# A minibinder against cellular retinoic acid-binding protein 1

The surface covered by the binder lay on cellular retinoic acid-binding protein 1 from Percomorphaceae. It comprised a short helix, neighbouring loops, the start of a strand and a nearby proline, with lysines set among aliphatic and aromatic side chains.

Target sequence: MSKPNYSGTFHMIEQENMDEYLAALDINFALRKIVCLLKPTKEITHDPASGAMRIRTLTTFKNFNMDFTIGKEFTEDLGPVDGRTCQTTVDWAGDKLVCVQRGEKEGRGWTHWLEGDKLHLEMRVQDIVAKQVFKKAD

The binder was a 66-residue chain of two helices joined by a loop, and every mutation was made in it.

Starting sequence: QKKKLSDEEKEEMRRELMRAAREFLRQFNKSDEDDEETEEDIEKKLEKLEEMVEEIMEQLEEELEQ

Modelled complex:
């Protein structure tokens, strides 16, 4: 098998530049500060045979689900995040999963990749880059 | 020149953060299509939110004292 399986539970251990990323999405000051204090858990279910994935982001206040098939465009409801809707694709770039979220905001997307027992996430919008690192649960 | 917030200024910031946070939580709960959340669950979230607002206030105060 040449592609990694992203299945697992991952707890956030680092984040960088989230305030600027959220500001570029027009999230108000109070909400940005609250979100930056959150330490989400990711629960990922990845079926490598079909390419189907579910990425659950678990927080104290609300849980988010992202369901997709790698390579297949879908309409993503980002209403709970910033009130927007995107046409979204997730594709392989080597062993990384690269997401493009086409909509009002230019350059919106993300990249997930695995490195040892860590899951890395890079979030992008316009020229802003934010990063999160998660550690795989035992 | 030291920049310190007066007690009145700190309280005003706390109130504004708390108001915005409550509005945020209310919108999440209003749009929750699974109605499993109880009044007790909402109170727990509000208590956690108050703790986070206090943490934000402490971080902002420390940044101003630097």

All structures and binding verdicts here came from computer predictions of the interface, and none was tested by experiment. Each candidate was built on the running best and compared with it. That role fell first to the starting design, which could not be placed reliably on the target.

## 1. E37→Y

Benchmarked against the running best, the E37→Y candidate ranked about equally for predicted binding. The tyrosine, in the binder's loop, found no lasting partner on the target, so its ring apparently had little to contribute. The mutation was not kept.

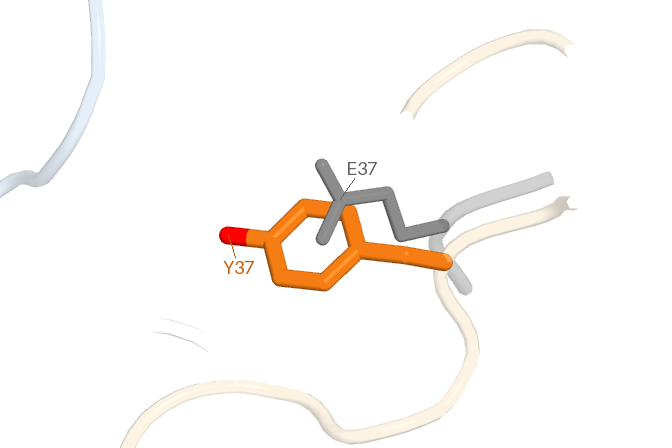
Binder mutation E37→Y, with the old side chain gray and the new one orange; target residues, blue in close-ups, were too distant to be drawn. The close-ups each come from a single predicted structure, whose polar contacts are dashed; the text goes by what most predictions agree on, which may be fewer bonds.

## 2. F24→L

The F24→L substitution was predicted to be roughly neutral for affinity. The leucine, in the binder's first helix, rested against target L31. Although chemically compatible, this nonpolar pairing brought no clear advantage, and the binder retained F24.

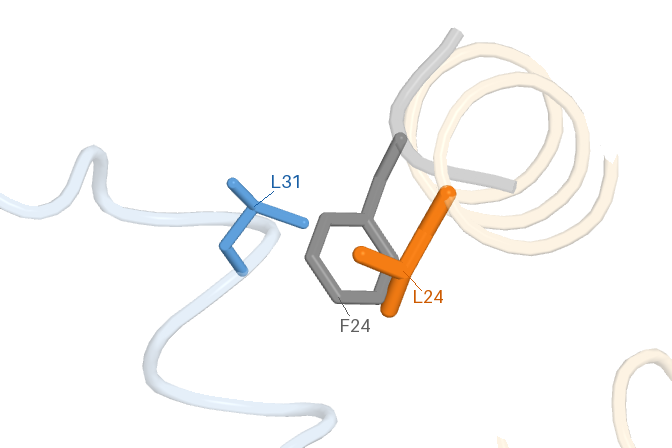
Binder mutation F24→L beside target L31.

## 3. L17→K

For L17→K, the computed call was worse. A charged side chain replaced a hydrophobic one in the first helix, but neither design had a dependable pose, so no contact could explain the decline. The starting design remained the running best.

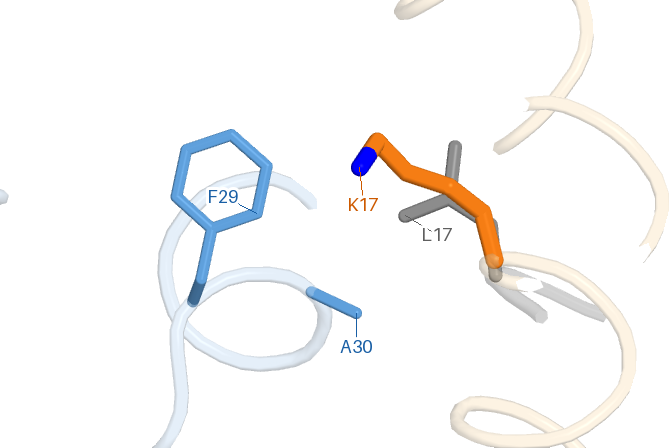
Binder mutation L17→K with target F29 and A30.

## 4. E16→I/A20→G/F28→L/K45→H

Checked in silico, E16→I/A20→G/F28→L/K45→H looked like an upgrade. The binder now took up a defined position. Along its first helix, I16 grazed target A30, G20 lay just within reach of target A30 and I34, and L28 leaned on target K62. From the second helix, H45 met target F61.

Removing charges and trimming side chains may have let the helices settle onto a largely nonpolar surface, though this comparison could not apportion the credit. The candidate became the running best, with all four mutations.

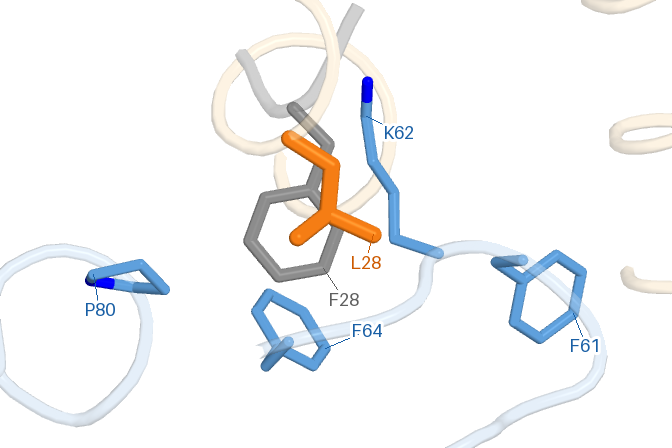
Binder mutation F28→L with target F61, K62, F64 and P80.

## 5. Q27→I

The predicted outcome of Q27→I was a gain in binding. Glutamine at this first-helix position had made no persistent contact, whereas isoleucine lay against target P80. A proline ring presents a small hydrocarbon surface, which probably suited a branched nonpolar partner better than an amide. The mutation was carried forward.

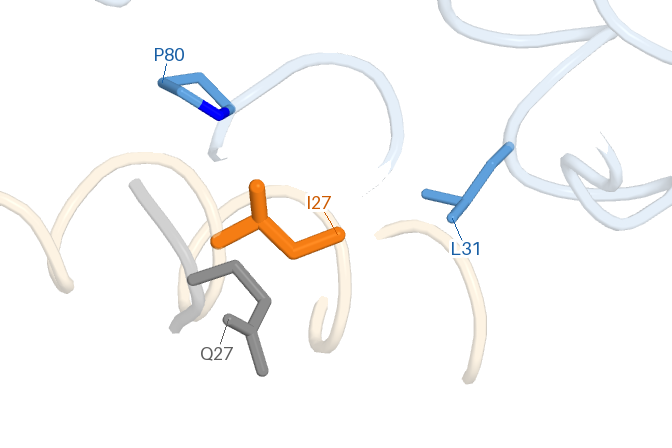
Binder mutation Q27→I with target L31 and P80.

## 6. L17→F

Set against the running best, the L17→F candidate ranked far lower for predicted binding. Binder L17 had sat on target A30, and with phenylalanine the binder could no longer be placed with confidence. Since lysine had also fared worse here, the position seemed to require both nonpolar character and a shape that a rigid ring could not supply. Leucine stayed.

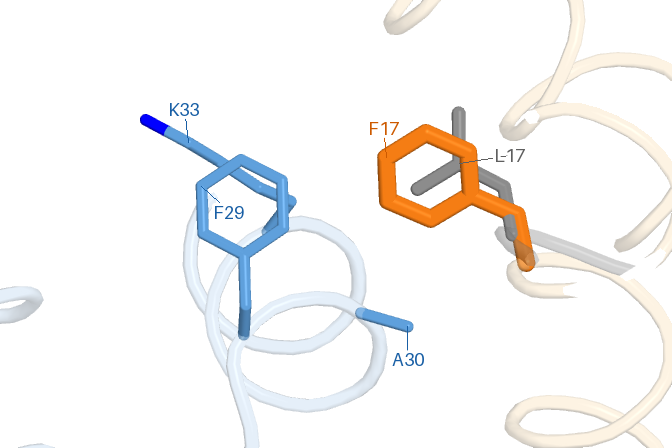
Binder mutation L17→F with target F29, A30 and K33.

## 7. I27→Y

The I27→Y substitution sharply reduced modelled affinity. Tyrosine preserved the contact with target P80 and added a hydrogen bond to the backbone of target G79, but the adjacent binder residue, L28, lost its packing against target F64. The larger side chain may have shifted this end of the helix, at a cost the new bond could not repay. Isoleucine was retained.

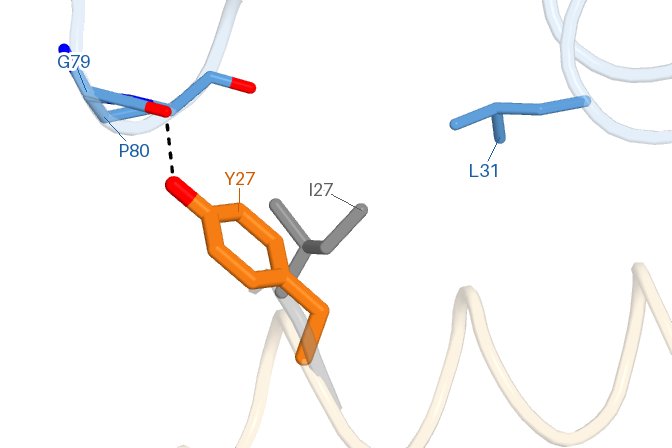
Binder mutation I27→Y with target L31, G79 and P80.

## 8. A21→L

The computed verdict on A21→L was far worse. Alanine, in the first helix, had only brushed target I34, and the leucine candidate had no reliable pose. A light contact need not signal an empty pocket: there was probably too little room for a larger side chain. The mutation was dropped.

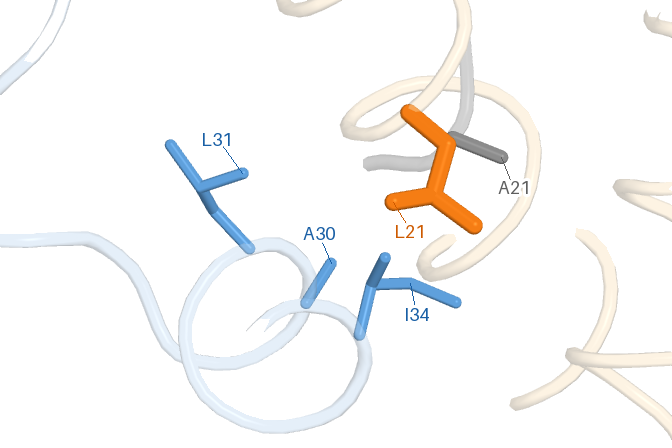
Binder mutation A21→L with target A30, L31 and I34.

## 9. E37→Y

Revisited in silico on the current running best, E37→Y looked like an improvement. Glutamate had not engaged the target, but tyrosine reached from the binder's loop to form a hydrogen bond with the backbone of target F61. The same mutation had made no real difference to the starting design, which suggested that it became useful only once the helices were seated. This time it was kept.

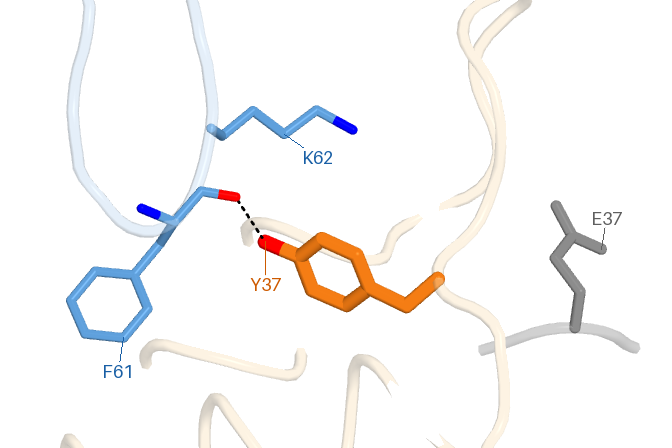
Binder mutation E37→Y with target F61 and K62, the old binder superimposed on the new pose.

## 10. E65→A

The result of E65→A was no real change in predicted binding. Neither side chain, at the far end of the second helix, held any steady contact with the target, which fitted the lack of effect. Binder M52 picked up a contact with target I34 without evident benefit, and the running best stood.

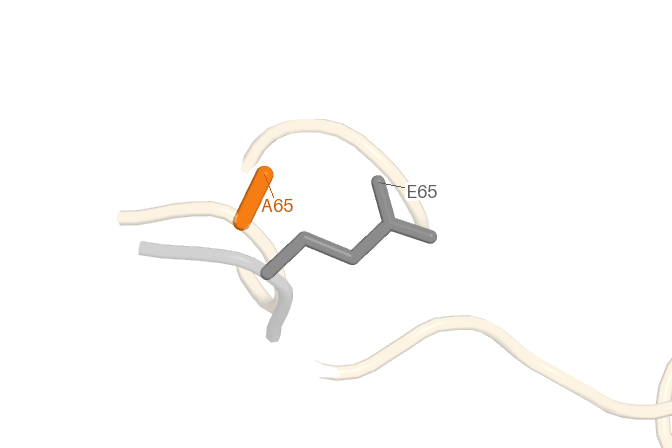
Binder mutation E65→A, with no target residue near enough to be drawn.

## 11. E8→Q

Compared with the running best, the E8→Q candidate ranked about level for predicted binding. This position, early in the first helix, stayed clear of the target as either acid or amide, so its charge appeared unimportant to recognition. The mutation was not adopted.

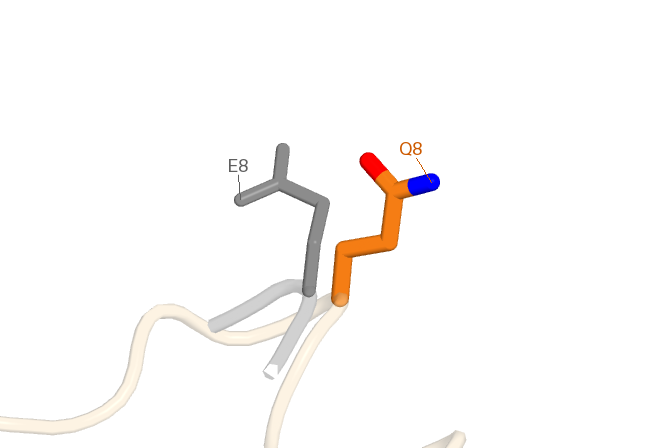
Binder mutation E8→Q, with no target residue close enough to appear.

## 12. L49→V

The L49→V substitution greatly lowered the expected affinity. Valine, in the second helix, still touched target F61 as leucine had, but the surrounding interface rearranged. Binder L25, K48 and M52 gained contacts with target F61, T60 and I34, respectively. Meanwhile binder E23 lost its hydrogen bond to target N28 and its packing against target L31, and binder F24 parted from target I34.

The shorter side chain may have tipped the binder toward the target's F61 loop, lifting part of the first helix away. Leucine was kept.

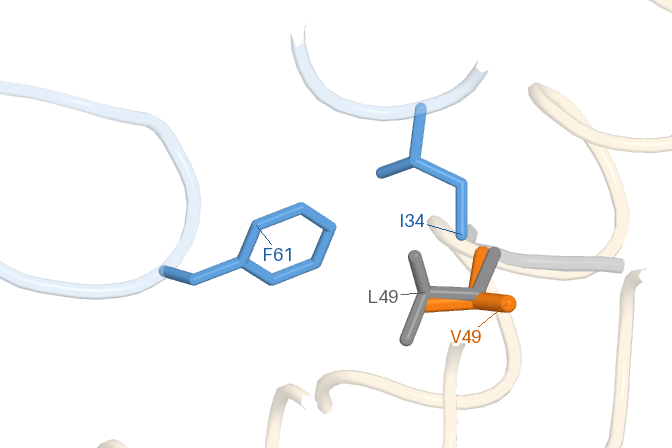
Binder mutation L49→V with target I34 and F61.

## 13. I27→V

For I27→V, the prediction was worse. Isoleucine by now only skimmed target L31 and P80, and valine, one carbon smaller, made no lasting contact. Binder E23 again lost its hold on target N28 and L31. Taken with glutamine and tyrosine, this pointed to a need for an aliphatic side chain of intermediate reach. The running best was unchanged.

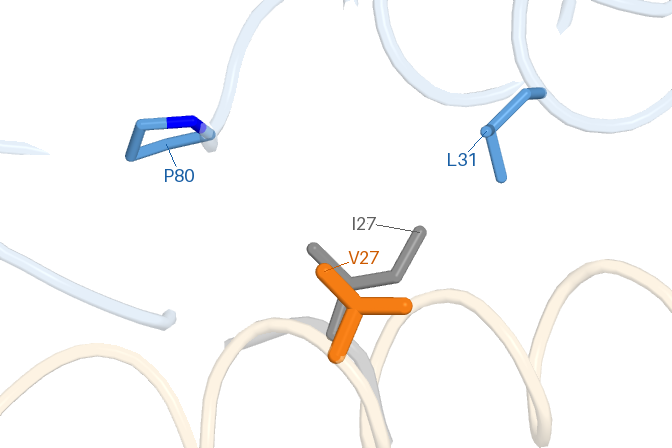
Binder mutation I27→V with target L31 and P80.

## 14. I16→V/L28→Q/Y37→D/H45→V

Examined in silico, I16→V/L28→Q/Y37→D/H45→V looked like a severe downgrade. In the running best, binder I16 had grazed target A30, binder L28 had engaged target K62 and F64, and binder Y37 and H45 had both met target F61. The candidate had no trustworthy pose. Losing nonpolar bulk and reach around one target loop was a plausible cause, but no single mutation could be blamed. None was kept.

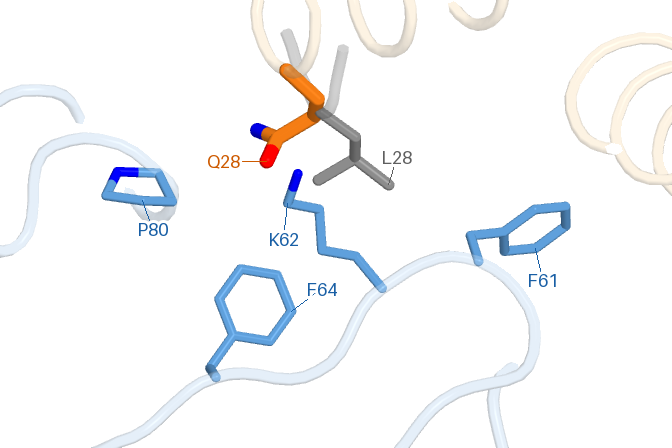
Binder mutation L28→Q with target F61, K62, F64 and P80, the candidate superimposed on the earlier design's pose.

## 15. I16→R/L17→V/G20→I/L28→D

The modelled outcome of I16→R/L17→V/G20→I/L28→D was a large loss of binding. Binder L17 had covered target F29 and A30, with binder I16 and G20 lightly touching the same target helix, while binder L28 had lain on target K62 and F64. Afterwards no reliable placement remained. New charges, a shorter side chain at position 17 and bulk in place of glycine could each have contributed. The set was discarded.

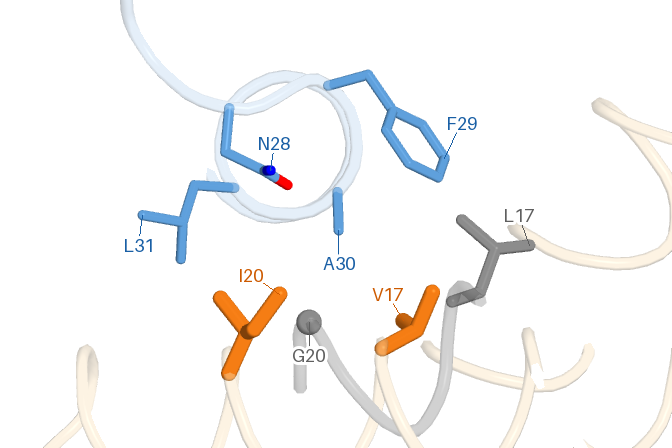
Binder mutations L17→V/G20→I with target N28, F29, A30 and L31.

## 16. L28→F

Benchmarked against the running best, the L28→F candidate ranked lower for predicted binding. The restored phenylalanine kept leucine's packing with target K62 and F64 and also touched target F61, but the backbone hydrogen bond to target K62 disappeared. The ring perhaps held the binder's main chain too far away. This reversion isolated a benefit of leucine, which remained in place.

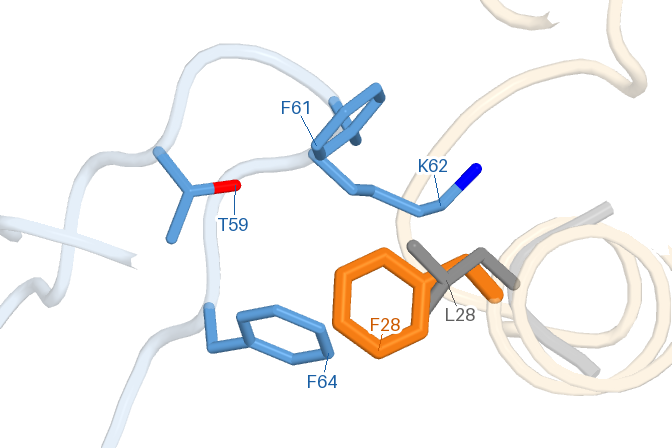
Binder mutation L28→F with target T59, F61, K62 and F64.

## 17. L28→F/D35→E/H45→K/K48→I

The computed call on L28→F/D35→E/H45→K/K48→I was far worse. Binder F28 lay against target F61 and K62, without leucine's backbone hydrogen bond or its contact with target F64. In the binder's loop, position 35 traded a glancing contact with target K62 for one with target N63. Binder K45 and I48 both still met target F61, and the latter also reached target T60.

Elsewhere, binder M52 gained contact with target I34 as binder F24 lost it, and binder E23 separated from target N28 and L31. The decline exceeded that of L28→F alone, suggesting that the other mutations added to the harm. The running best stood.

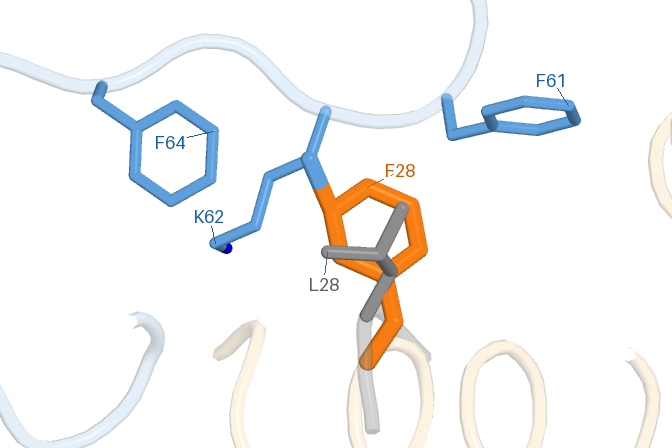
Binder mutation L28→F with target F61, K62 and F64.

## 18. H45→K

Checked in silico by itself, H45→K looked like a major downgrade. Lysine lay against target F61, as histidine had, and added a hydrogen bond to its backbone. Binder D32 also formed a salt bridge with target K62, and binder M52 reached target I34. However, binder L28 lost its backbone hydrogen bond to target K62 and its contact with target F64, while binder E23 slipped off target L31.

The compact histidine ring apparently supported a better overall fit than the long, charged lysine, despite the latter's new polar interactions. Histidine was retained.

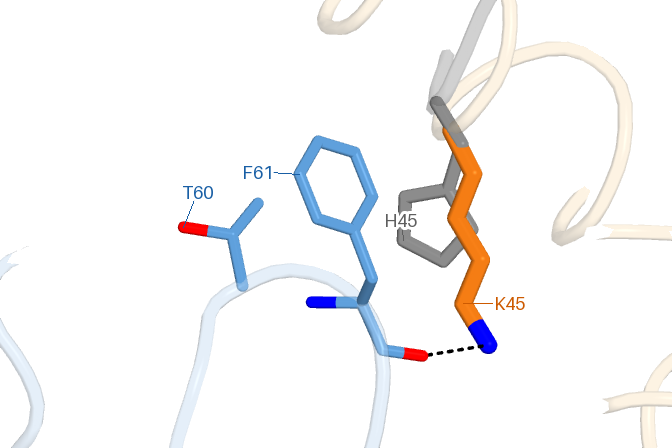
Binder mutation H45→K with target T60 and F61.

## The resulting design and what the target favored

The best design overall was candidate 9, which carried E16→I/A20→G/Q27→I/F28→L/E37→Y/K45→H. It ranked far above the start for predicted binding, and its interface was modelled with confidence.

Final sequence: QKKKLSDEEKEEMRRILMRGAREFLRILNKSDEDDEYTEEDIEKHLEKLEEMVEEIMEQLEEELEQ

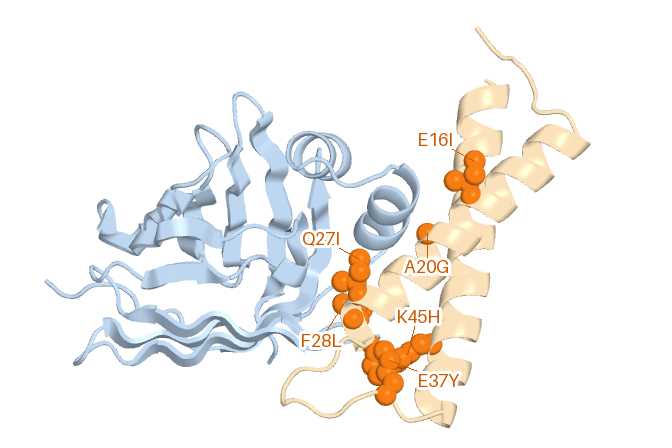
The whole final complex, with the target pale blue, the binder pale orange and side chains differing from the start shown as orange spheres.

The predictions favored a mostly nonpolar face spanning the target's helix and its F61 loop. On the helix side, binder M13, L17 and L60 covered target F29, binder F24 lay on target L31 and I34, and binder M52, E55 and I56 met target L37. On the loop side, binder F24, H45, K48, L49 and M52 surrounded target F61. Hydrogen bonds joined binder E23, L28 and Y37 to target N28, K62 and F61, respectively.

Among the binder side chains tried, the predictions preferred leucine at 17, 28 and 49, isoleucine at 27, histidine at 45 and, once the helices were seated, tyrosine at 37. A small residue suited position 21. Glycine at 20 and isoleucine at 16 were never tested alone, while the mutations at 8 and 65 mattered little. The predictions disfavored aromatic bulk at 17, 27 and 28, enlargement at 21, shortening to valine at 27 and 49, and lysine at 17 and 45. They also counted against new contacts won at the expense of those made by binder E23, F24 and L28.